Biochemist: The target is a transposase from the Terrabacteria group, possibly just one domain of it.
Target sequence: MGKRLNEETRLQIVKEALAGIKVGVLARMYTIHPETIRGWIREHRDEITPDEIPLADEHVQELQRLQEVESRYEKAVKVLGEKELEIEILRELLKKKNPAYLKPTK
Starting nanobody, numbered sequentially along the chain: QVQLQESGGGLVQAGGSLRLSCAASGSTISGYPVGWYRQAPGKQRELVAVIYDEKTNYADSVKGRFTISRDNAKNTVYLQMDSLRPEDTAVYYCNAWEPLDDRLNYWGQGTQVTVSS

Structural biologist: All structures and effects on binding here are computed rather than measured, and reflect how a structure prediction model rates the interface.

Biochemist: The first trial is Tyr52→Trp, in the nanobody's CDR2. What happens?

Structural biologist: It ranks higher than the start and becomes the running best. The tyrosine hydrogen-bonds to target Arg45, whereas the tryptophan rests against target Leu18, Thr49, Pro50 and Ile53. That patch is largely nonpolar, so covering it with a broader ring probably outweighs losing the hydrogen bond.

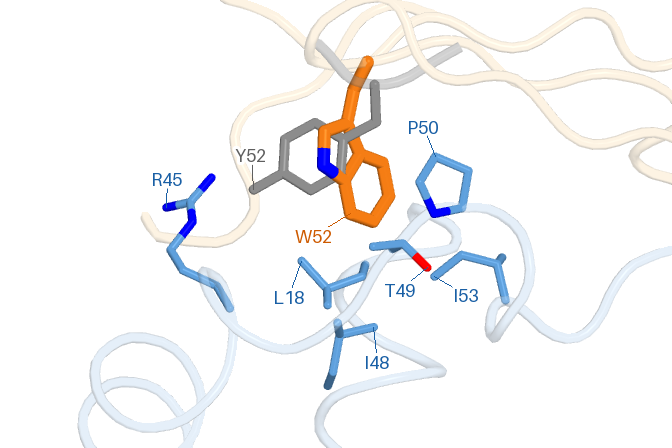
Tyr52→Trp near target Leu18, Arg45, Pro50 and Ile53, with the old side chain gray, the new one orange and target residues blue. Only one of the repeated predictions is pictured each time, with dashes for its possible hydrogen bonds; some don't hold up in repeat predictions, and the text doesn't count them.

Biochemist: What about Trp52→Arg, with Glu98→Asp and Asn105→Ser in CDR3?

Structural biologist: That set is inferior by the score and is dropped. Arg52 hydrogen-bonds to the backbone of target Arg45 and Ile48 but gives up the ring's packing. The shorter Asp98 loses the salt bridge to target Arg45, and Ser105 loses contact with target Lys22. Any of these losses could contribute.

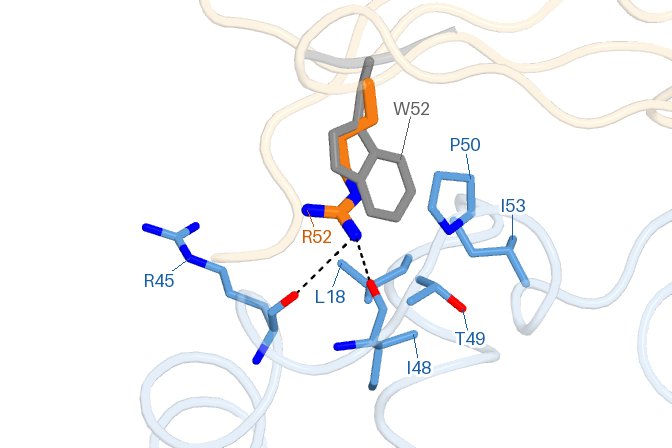
Trp52→Arg beside target Leu18, Arg45, Ile48 and Pro50.

Biochemist: Next come Val50→Ile and Ala59→Val in CDR2, plus Asp102→Ala in CDR3.

Structural biologist: They rank about level with the running best, which stays. Ile50 extends from target Leu55 to Pro50 and Ile53, while either residue at binder position 59 only grazes the target. Ala102 loses the aspartate's packing on target Lys22 and Val23 and its hydrogen bonds to the backbone of Val23 and Gly24. Gains and losses may cancel, or these contacts may matter little.

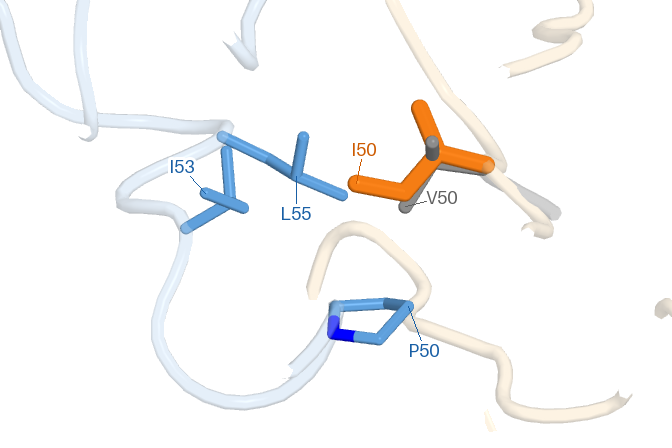
Val50→Ile with target Pro50, Ile53 and Leu55.

Biochemist: How does Leu100→Phe do alone, in CDR3?

Structural biologist: It is predicted to destabilize the complex greatly, so the leucine stays. Leu100 lies against Arg38, Ile41 and Arg42 on a target helix, where arginine stems can offer nonpolar surface. With phenylalanine, no reliable binding arrangement emerges. I infer that the site needs leucine's shape as well as its hydrophobicity.

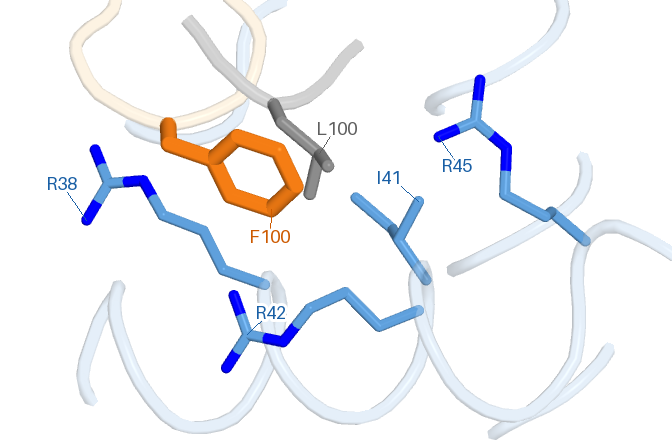
Leu100→Phe near target Arg38, Ile41 and Arg42.

Biochemist: And Lys55→Gly and Thr56→Ser in CDR2, together with Pro99→Ala in CDR3?

Structural biologist: This combination is superior by the score, and all three swaps carry forward. Gly55 sheds the lysine's packing on target Thr49 and Pro50, and Ser56, like the threonine, only brushes Pro50. Ala99 keeps target Ile41 and trades Leu18 for Ala17. Binder Trp52 also gains a hydrogen bond to the backbone of target Leu18. Smaller residues may let the loops settle better, though no single swap can take the credit.

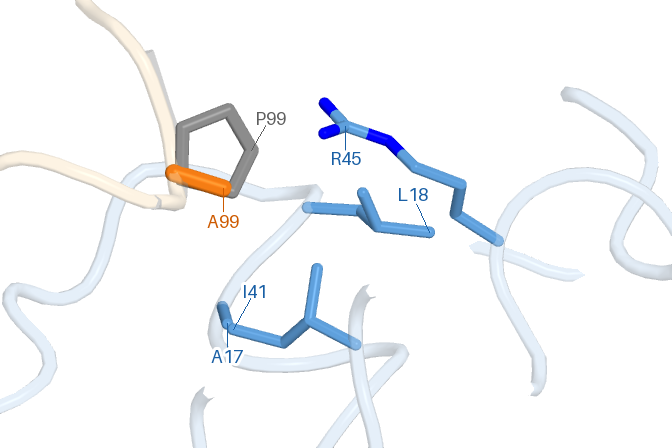
Pro99→Ala among target Ala17, Leu18, Ile41 and Arg45.

Biochemist: Staying at that CDR3 position, what does Ala99→Lys do?

Structural biologist: It ranks far lower, and alanine is kept. The small methyl group sits against target Ala17 and Ile41, while the lysine variant has no dependable placement on the target. A long, positive side chain probably suits neither this nonpolar spot nor the target arginines nearby.

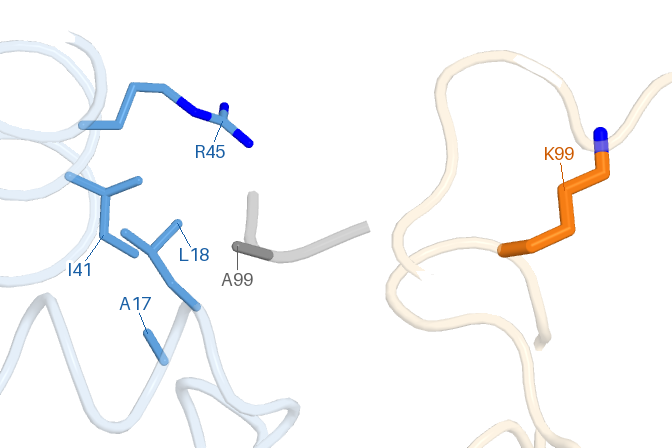
Overlay of Ala99→Lys with target Ala17, Leu18, Ile41 and Arg45.

Biochemist: Suppose the swaps are Val50→Asn, Leu100→Glu and Asn105→Tyr.

Structural biologist: The result is far inferior by the score and is discarded. The original residues touch target Leu55, the Arg38, Ile41 and Arg42 patch, and Lys22, respectively. The variant cannot be placed with confidence. Making two hydrophobic contacts polar is a plausible cause, even with arginines near the glutamate, but the tyrosine could also contribute.

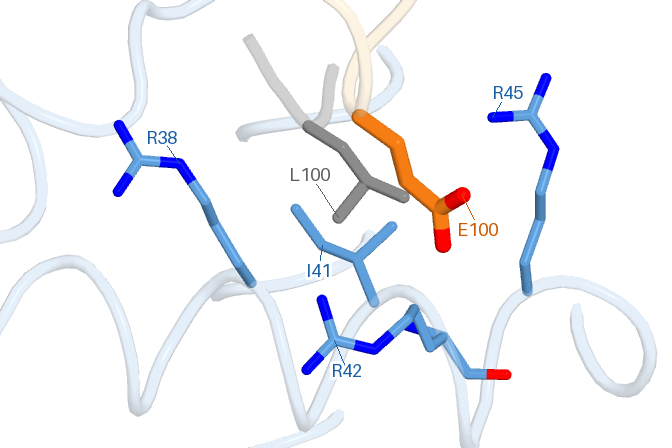
Leu100→Glu beside target Arg38, Ile41, Arg42 and Arg45.

Biochemist: What comes of Ala59→Phe by itself?

Structural biologist: It ranks lower, so the running best holds. The alanine only skims target Leu55 and Ala56, and the ring does pack against Ala56. However, binder Gln44 loses its hydrogen bond to the backbone of target Gln61, and binder Asn57 loses its packing on target Pro50. The added bulk seems to disturb contacts elsewhere.

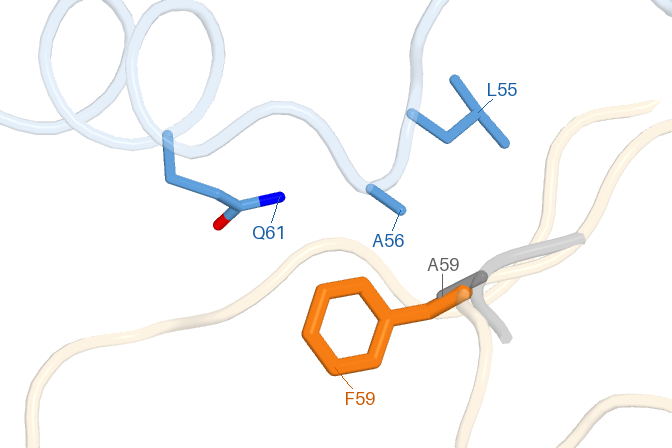
Ala59→Phe near target Leu55, Ala56 and Gln61.

Biochemist: How about Val50→Ala, back in CDR2?

Structural biologist: That swap is predicted to stabilize the complex and joins the running best. Alanine still touches target Leu55, as valine does, and binder Trp97 gains packing against target Leu18. Removing two methyl groups may let the surfaces seat more comfortably without sacrificing the local contact.

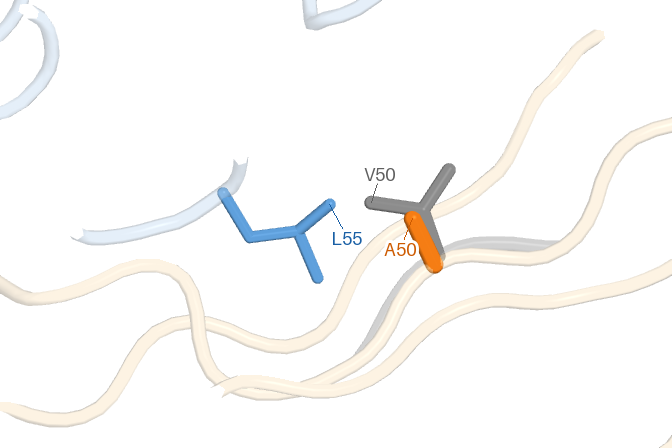
Val50→Ala next to target Leu55.

Biochemist: Now take Asn57→Met, Ala59→Ile and Asp102→Glu together.

Structural biologist: They rank much lower and are set aside. Asn57 hydrogen-bonds to the backbone of target Pro50 and Ile53 and packs against Pro50, Asp51 and Leu55. Methionine's side chain cannot replace those bonds. Ile59 adds bulk at a glancing contact, and Glu102 lengthens the side chain that bonds to target Val23 and Gly24. With no trustworthy arrangement predicted, the causes can't be separated.

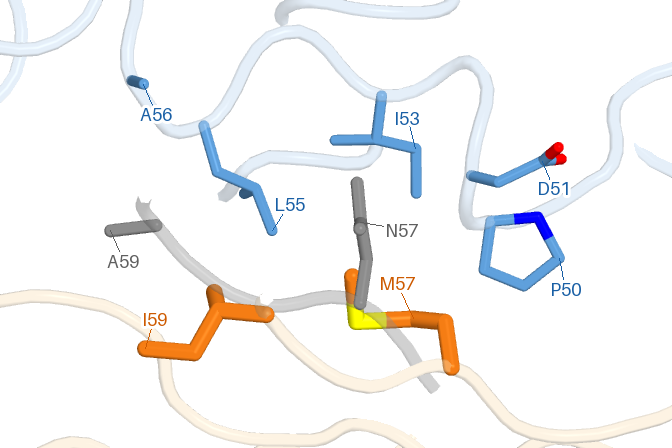
Asn57→Met and Ala59→Ile with target Pro50, Asp51, Ile53, Leu55 and Ala56.

Biochemist: What is the effect of Glu98→Phe alone?

Structural biologist: By the score it is far inferior, and glutamate stays. Phenylalanine cannot form the salt bridge with target Arg45. The nanobody adopts a different pose, in which the ring merely grazes target Val77. That suggests the charge pair helps position CDR3, or that the site cannot house a ring.

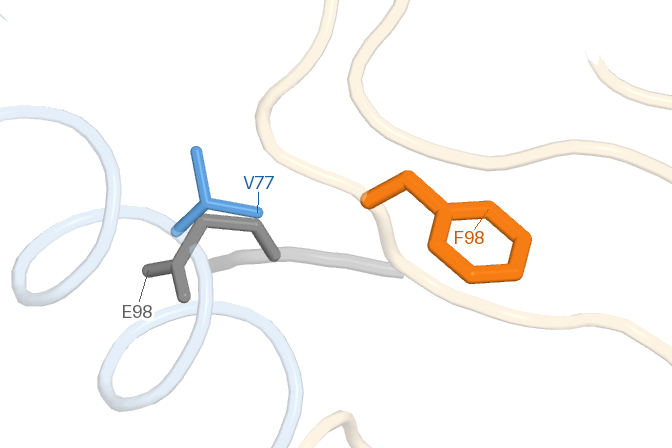
Overlay of Glu98→Phe with target Val77.

Biochemist: Another trial combines Glu54→Leu in CDR2 with Trp97→His and Leu100→Asp in CDR3.

Structural biologist: A large destabilization is predicted, so none is kept. Glu54 rests on target Pro50. Trp97 covers target Leu18, Ala19 and Gly20 and hydrogen-bonds to the Leu18 backbone, while Leu100 covers Ile41 and its flanking arginines. The variant finds no convincing pose. A smaller ring and a short acid would both remove nonpolar surface from CDR3, which may be the reason.

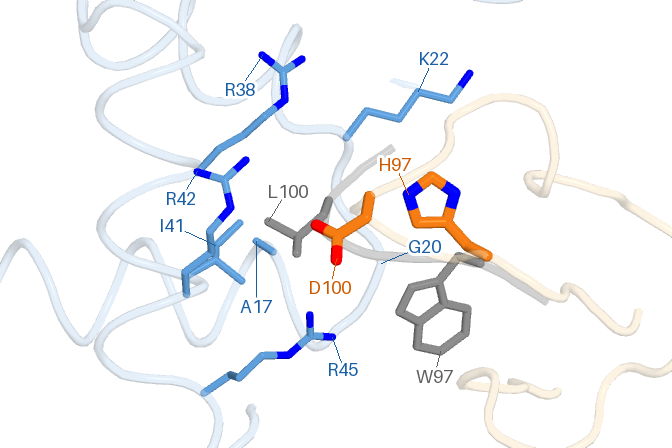
Overlay of Leu100→Asp and Trp97→His with target Ala17, Gly20, Arg38, Ile41 and Arg42.

Biochemist: What if CDR2 gets Trp52→Lys, Gly55→Arg and Ala59→Leu?

Structural biologist: That ranks far below the running best, which is unchanged. Lys52 only brushes target Asp46 and Pro50, losing the tryptophan's packing and its hydrogen bond to the Leu18 backbone. Arg55 reaches target Thr49, and Leu59 hardly meets target Leu55. The pose shifts, and binder Gln44 loses contacts too. Removing the aromatic ring is a likely contributor, though it isn't isolated.

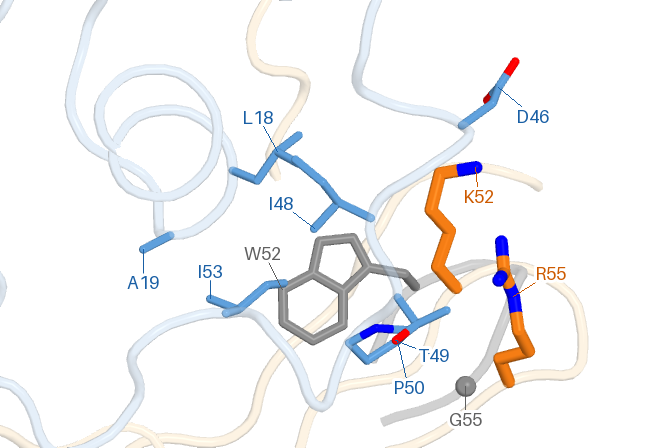
Trp52→Lys and Gly55→Arg near target Leu18, Asp46, Thr49 and Pro50.

Biochemist: And Gly55→Pro, Ala59→Val and Leu100→Phe?

Structural biologist: They are much inferior by the score and go no further. Gly55 and Ala59 make only glancing contacts, Leu100 packs on the target helix, and the variant's placement is uncertain. Phe100 alone causes a similar drop in an earlier design, so it could suffice here. That leaves little to conclude about the proline or valine.

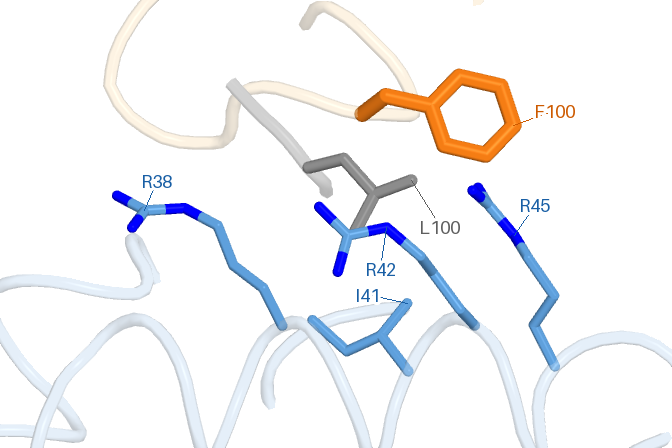
Overlay of Leu100→Phe with target Arg38, Ile41 and Arg42.

Biochemist: How do Trp52→Tyr, Glu98→Asp and Ala99→Pro fare?

Structural biologist: They roughly tie by the score, so the running best remains. Tyr52 keeps the hydrogen bond to the backbone of target Leu18 and the packing on Pro50 and Ile53. Pro99 touches target Leu18 instead of Ala17 and Ile41. Asp98 loses the salt bridge, so that pairing with target Arg45 is apparently dispensable in this setting.

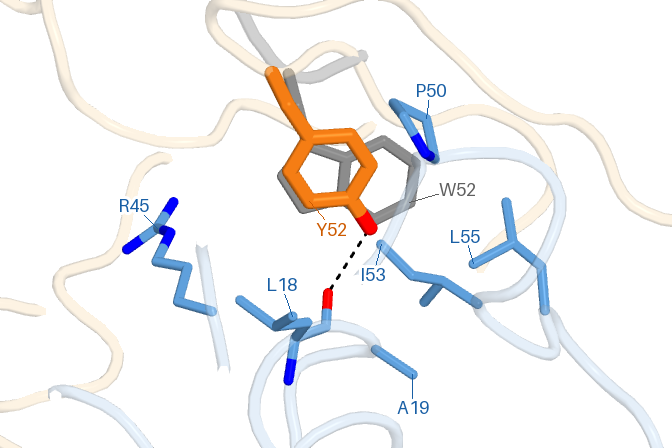
Trp52→Tyr with target Leu18, Arg45, Pro50 and Ile53.

Biochemist: Then consider Trp52→Tyr and Ala99→Pro with Gly55→Lys.

Structural biologist: This version ranks far lower and is dropped. Tyr52 holds the tryptophan's contacts, Pro99 touches target Ala17, Leu18 and Ile41, and Lys55 packs on target Pro50. Yet binder Gln44, in the framework, loses target Gln61 and Arg65. Because the previous trial tolerates the same tyrosine and proline, suspicion falls on the lysine, although the two variants also differ at binder position 98.

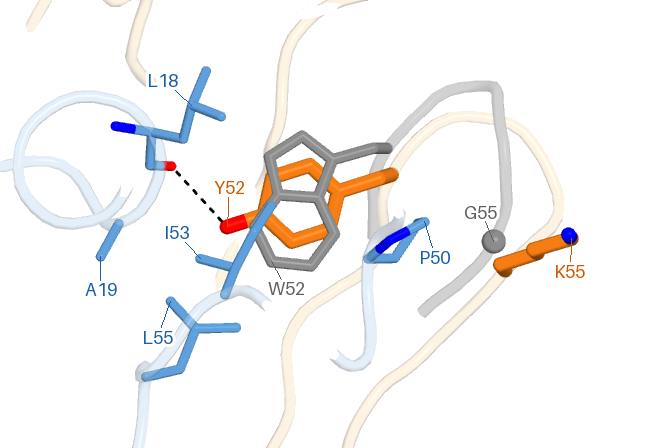
Trp52→Tyr and Gly55→Lys near target Leu18, Pro50 and Ile53.

Biochemist: What does Glu54→Leu do on its own?

Structural biologist: Its rank is essentially unchanged, and it isn't adopted. Both side chains rest on target Pro50, so the charge seems unimportant here. This also points to the CDR3 swaps as the likelier problem when Leu54 comes with His97 and Asp100.

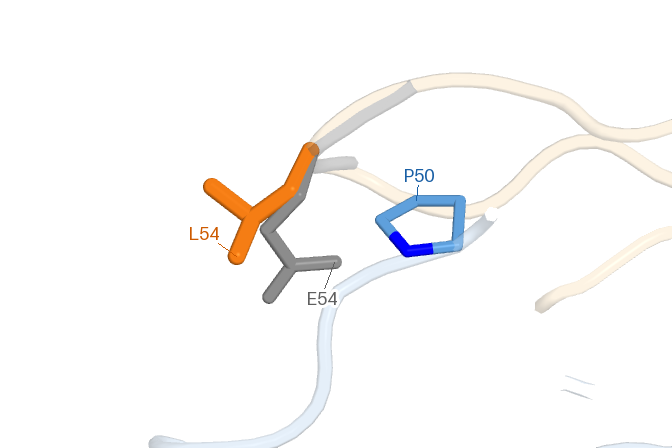
Glu54→Leu beside target Pro50.

Biochemist: And Ala50→Leu alone?

Structural biologist: It is predicted to destabilize the complex, so alanine stays. Leucine adds target Pro50 and Ile53 to the Leu55 contact, and some contacts appear elsewhere. However, binder Trp52 and Gln44 lose their hydrogen bonds to the target backbone, and binder Glu54 comes off target Pro50. Since alanine also outranks valine, extra bulk here probably hinders the surrounding fit.

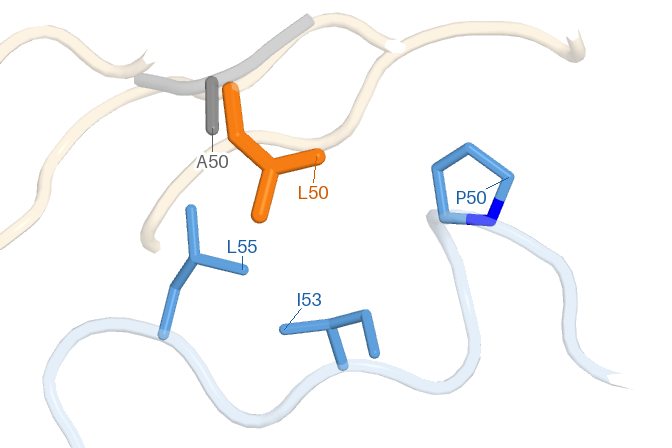
Ala50→Leu with target Pro50, Ile53 and Leu55.

Biochemist: What about Ala50→Val, Gly55→Lys and Glu98→Asp?

Structural biologist: Together they are far inferior by the score and are not kept. Val50 still touches target Leu55, Lys55 packs on target Thr49 and Pro50, and Asp98 scarcely reaches target Arg45. Binder Trp52 loses its hydrogen bond to the target backbone, and binder Gln44 loses target Gln61. Restored bulk and the missing salt bridge may add up.

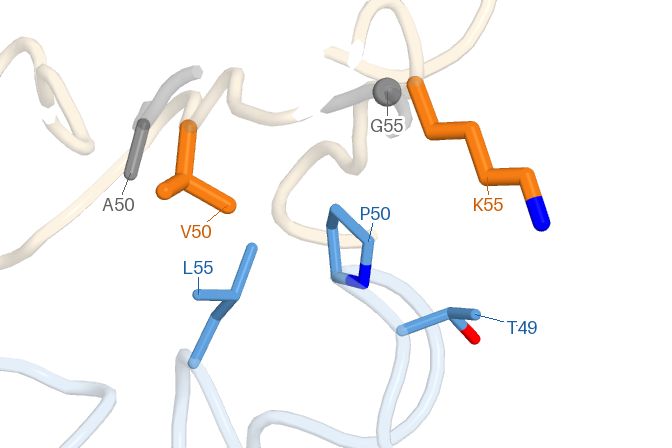
Gly55→Lys and Ala50→Val near target Thr49, Pro50 and Leu55.

Biochemist: Which design comes out best overall?

Structural biologist: The one carrying Val50→Ala, Tyr52→Trp, Lys55→Gly, Thr56→Ser and Pro99→Ala. It ranks far higher than the start, and its interface is predicted with confidence.
Final sequence: QVQLQESGGGLVQAGGSLRLSCAASGSTISGYPVGWYRQAPGKQRELVAAIWDEGSNYADSVKGRFTISRDNAKNTVYLQMDSLRPEDTAVYYCNAWEALDDRLNYWGQGTQVTVSS

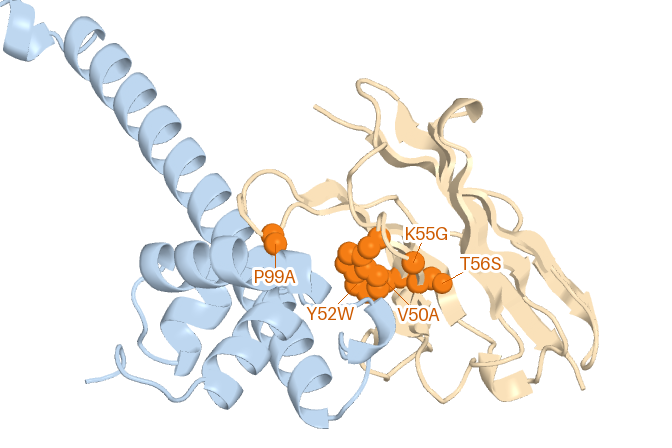
The whole final complex, with the target pale blue, the binder pale orange and side chains that differ from the start as orange spheres.

Biochemist: So what does this target want from a binder?

Structural biologist: In CDR2, the predictions favor an aromatic at binder position 52, preferably tryptophan, against target Leu18, Pro50 and Ile53. Around it they favor small residues: alanine at 50 and 59 and, less certainly, glycine at 55. Position 54 accepts glutamate or leucine.

In CDR3, they favor leucine at 100 against target Arg38, Ile41 and Arg42, and a compact nonpolar residue at 99. Glutamate at 98 pairs with target Arg45, though aspartate is tolerated in one combination.

Binder Asn57, Trp97 and Asp102 supply hydrogen bonds to the target backbone, but none is tested alone, and Asp102 is replaced in one trial without net loss. In the framework, binder Gln44 meets target Gln61 and Arg65, and binder Arg45 forms a salt bridge with target Glu68.

The predictions argue against phenylalanine at binder positions 59, 98 or 100, lysine at 99 and leucine at 50. From combined swaps only, they also disfavor acids at 100 and long positive side chains at 52 or 55. Beyond the ring at 52, added bulk tends not to help, even when it makes new contacts.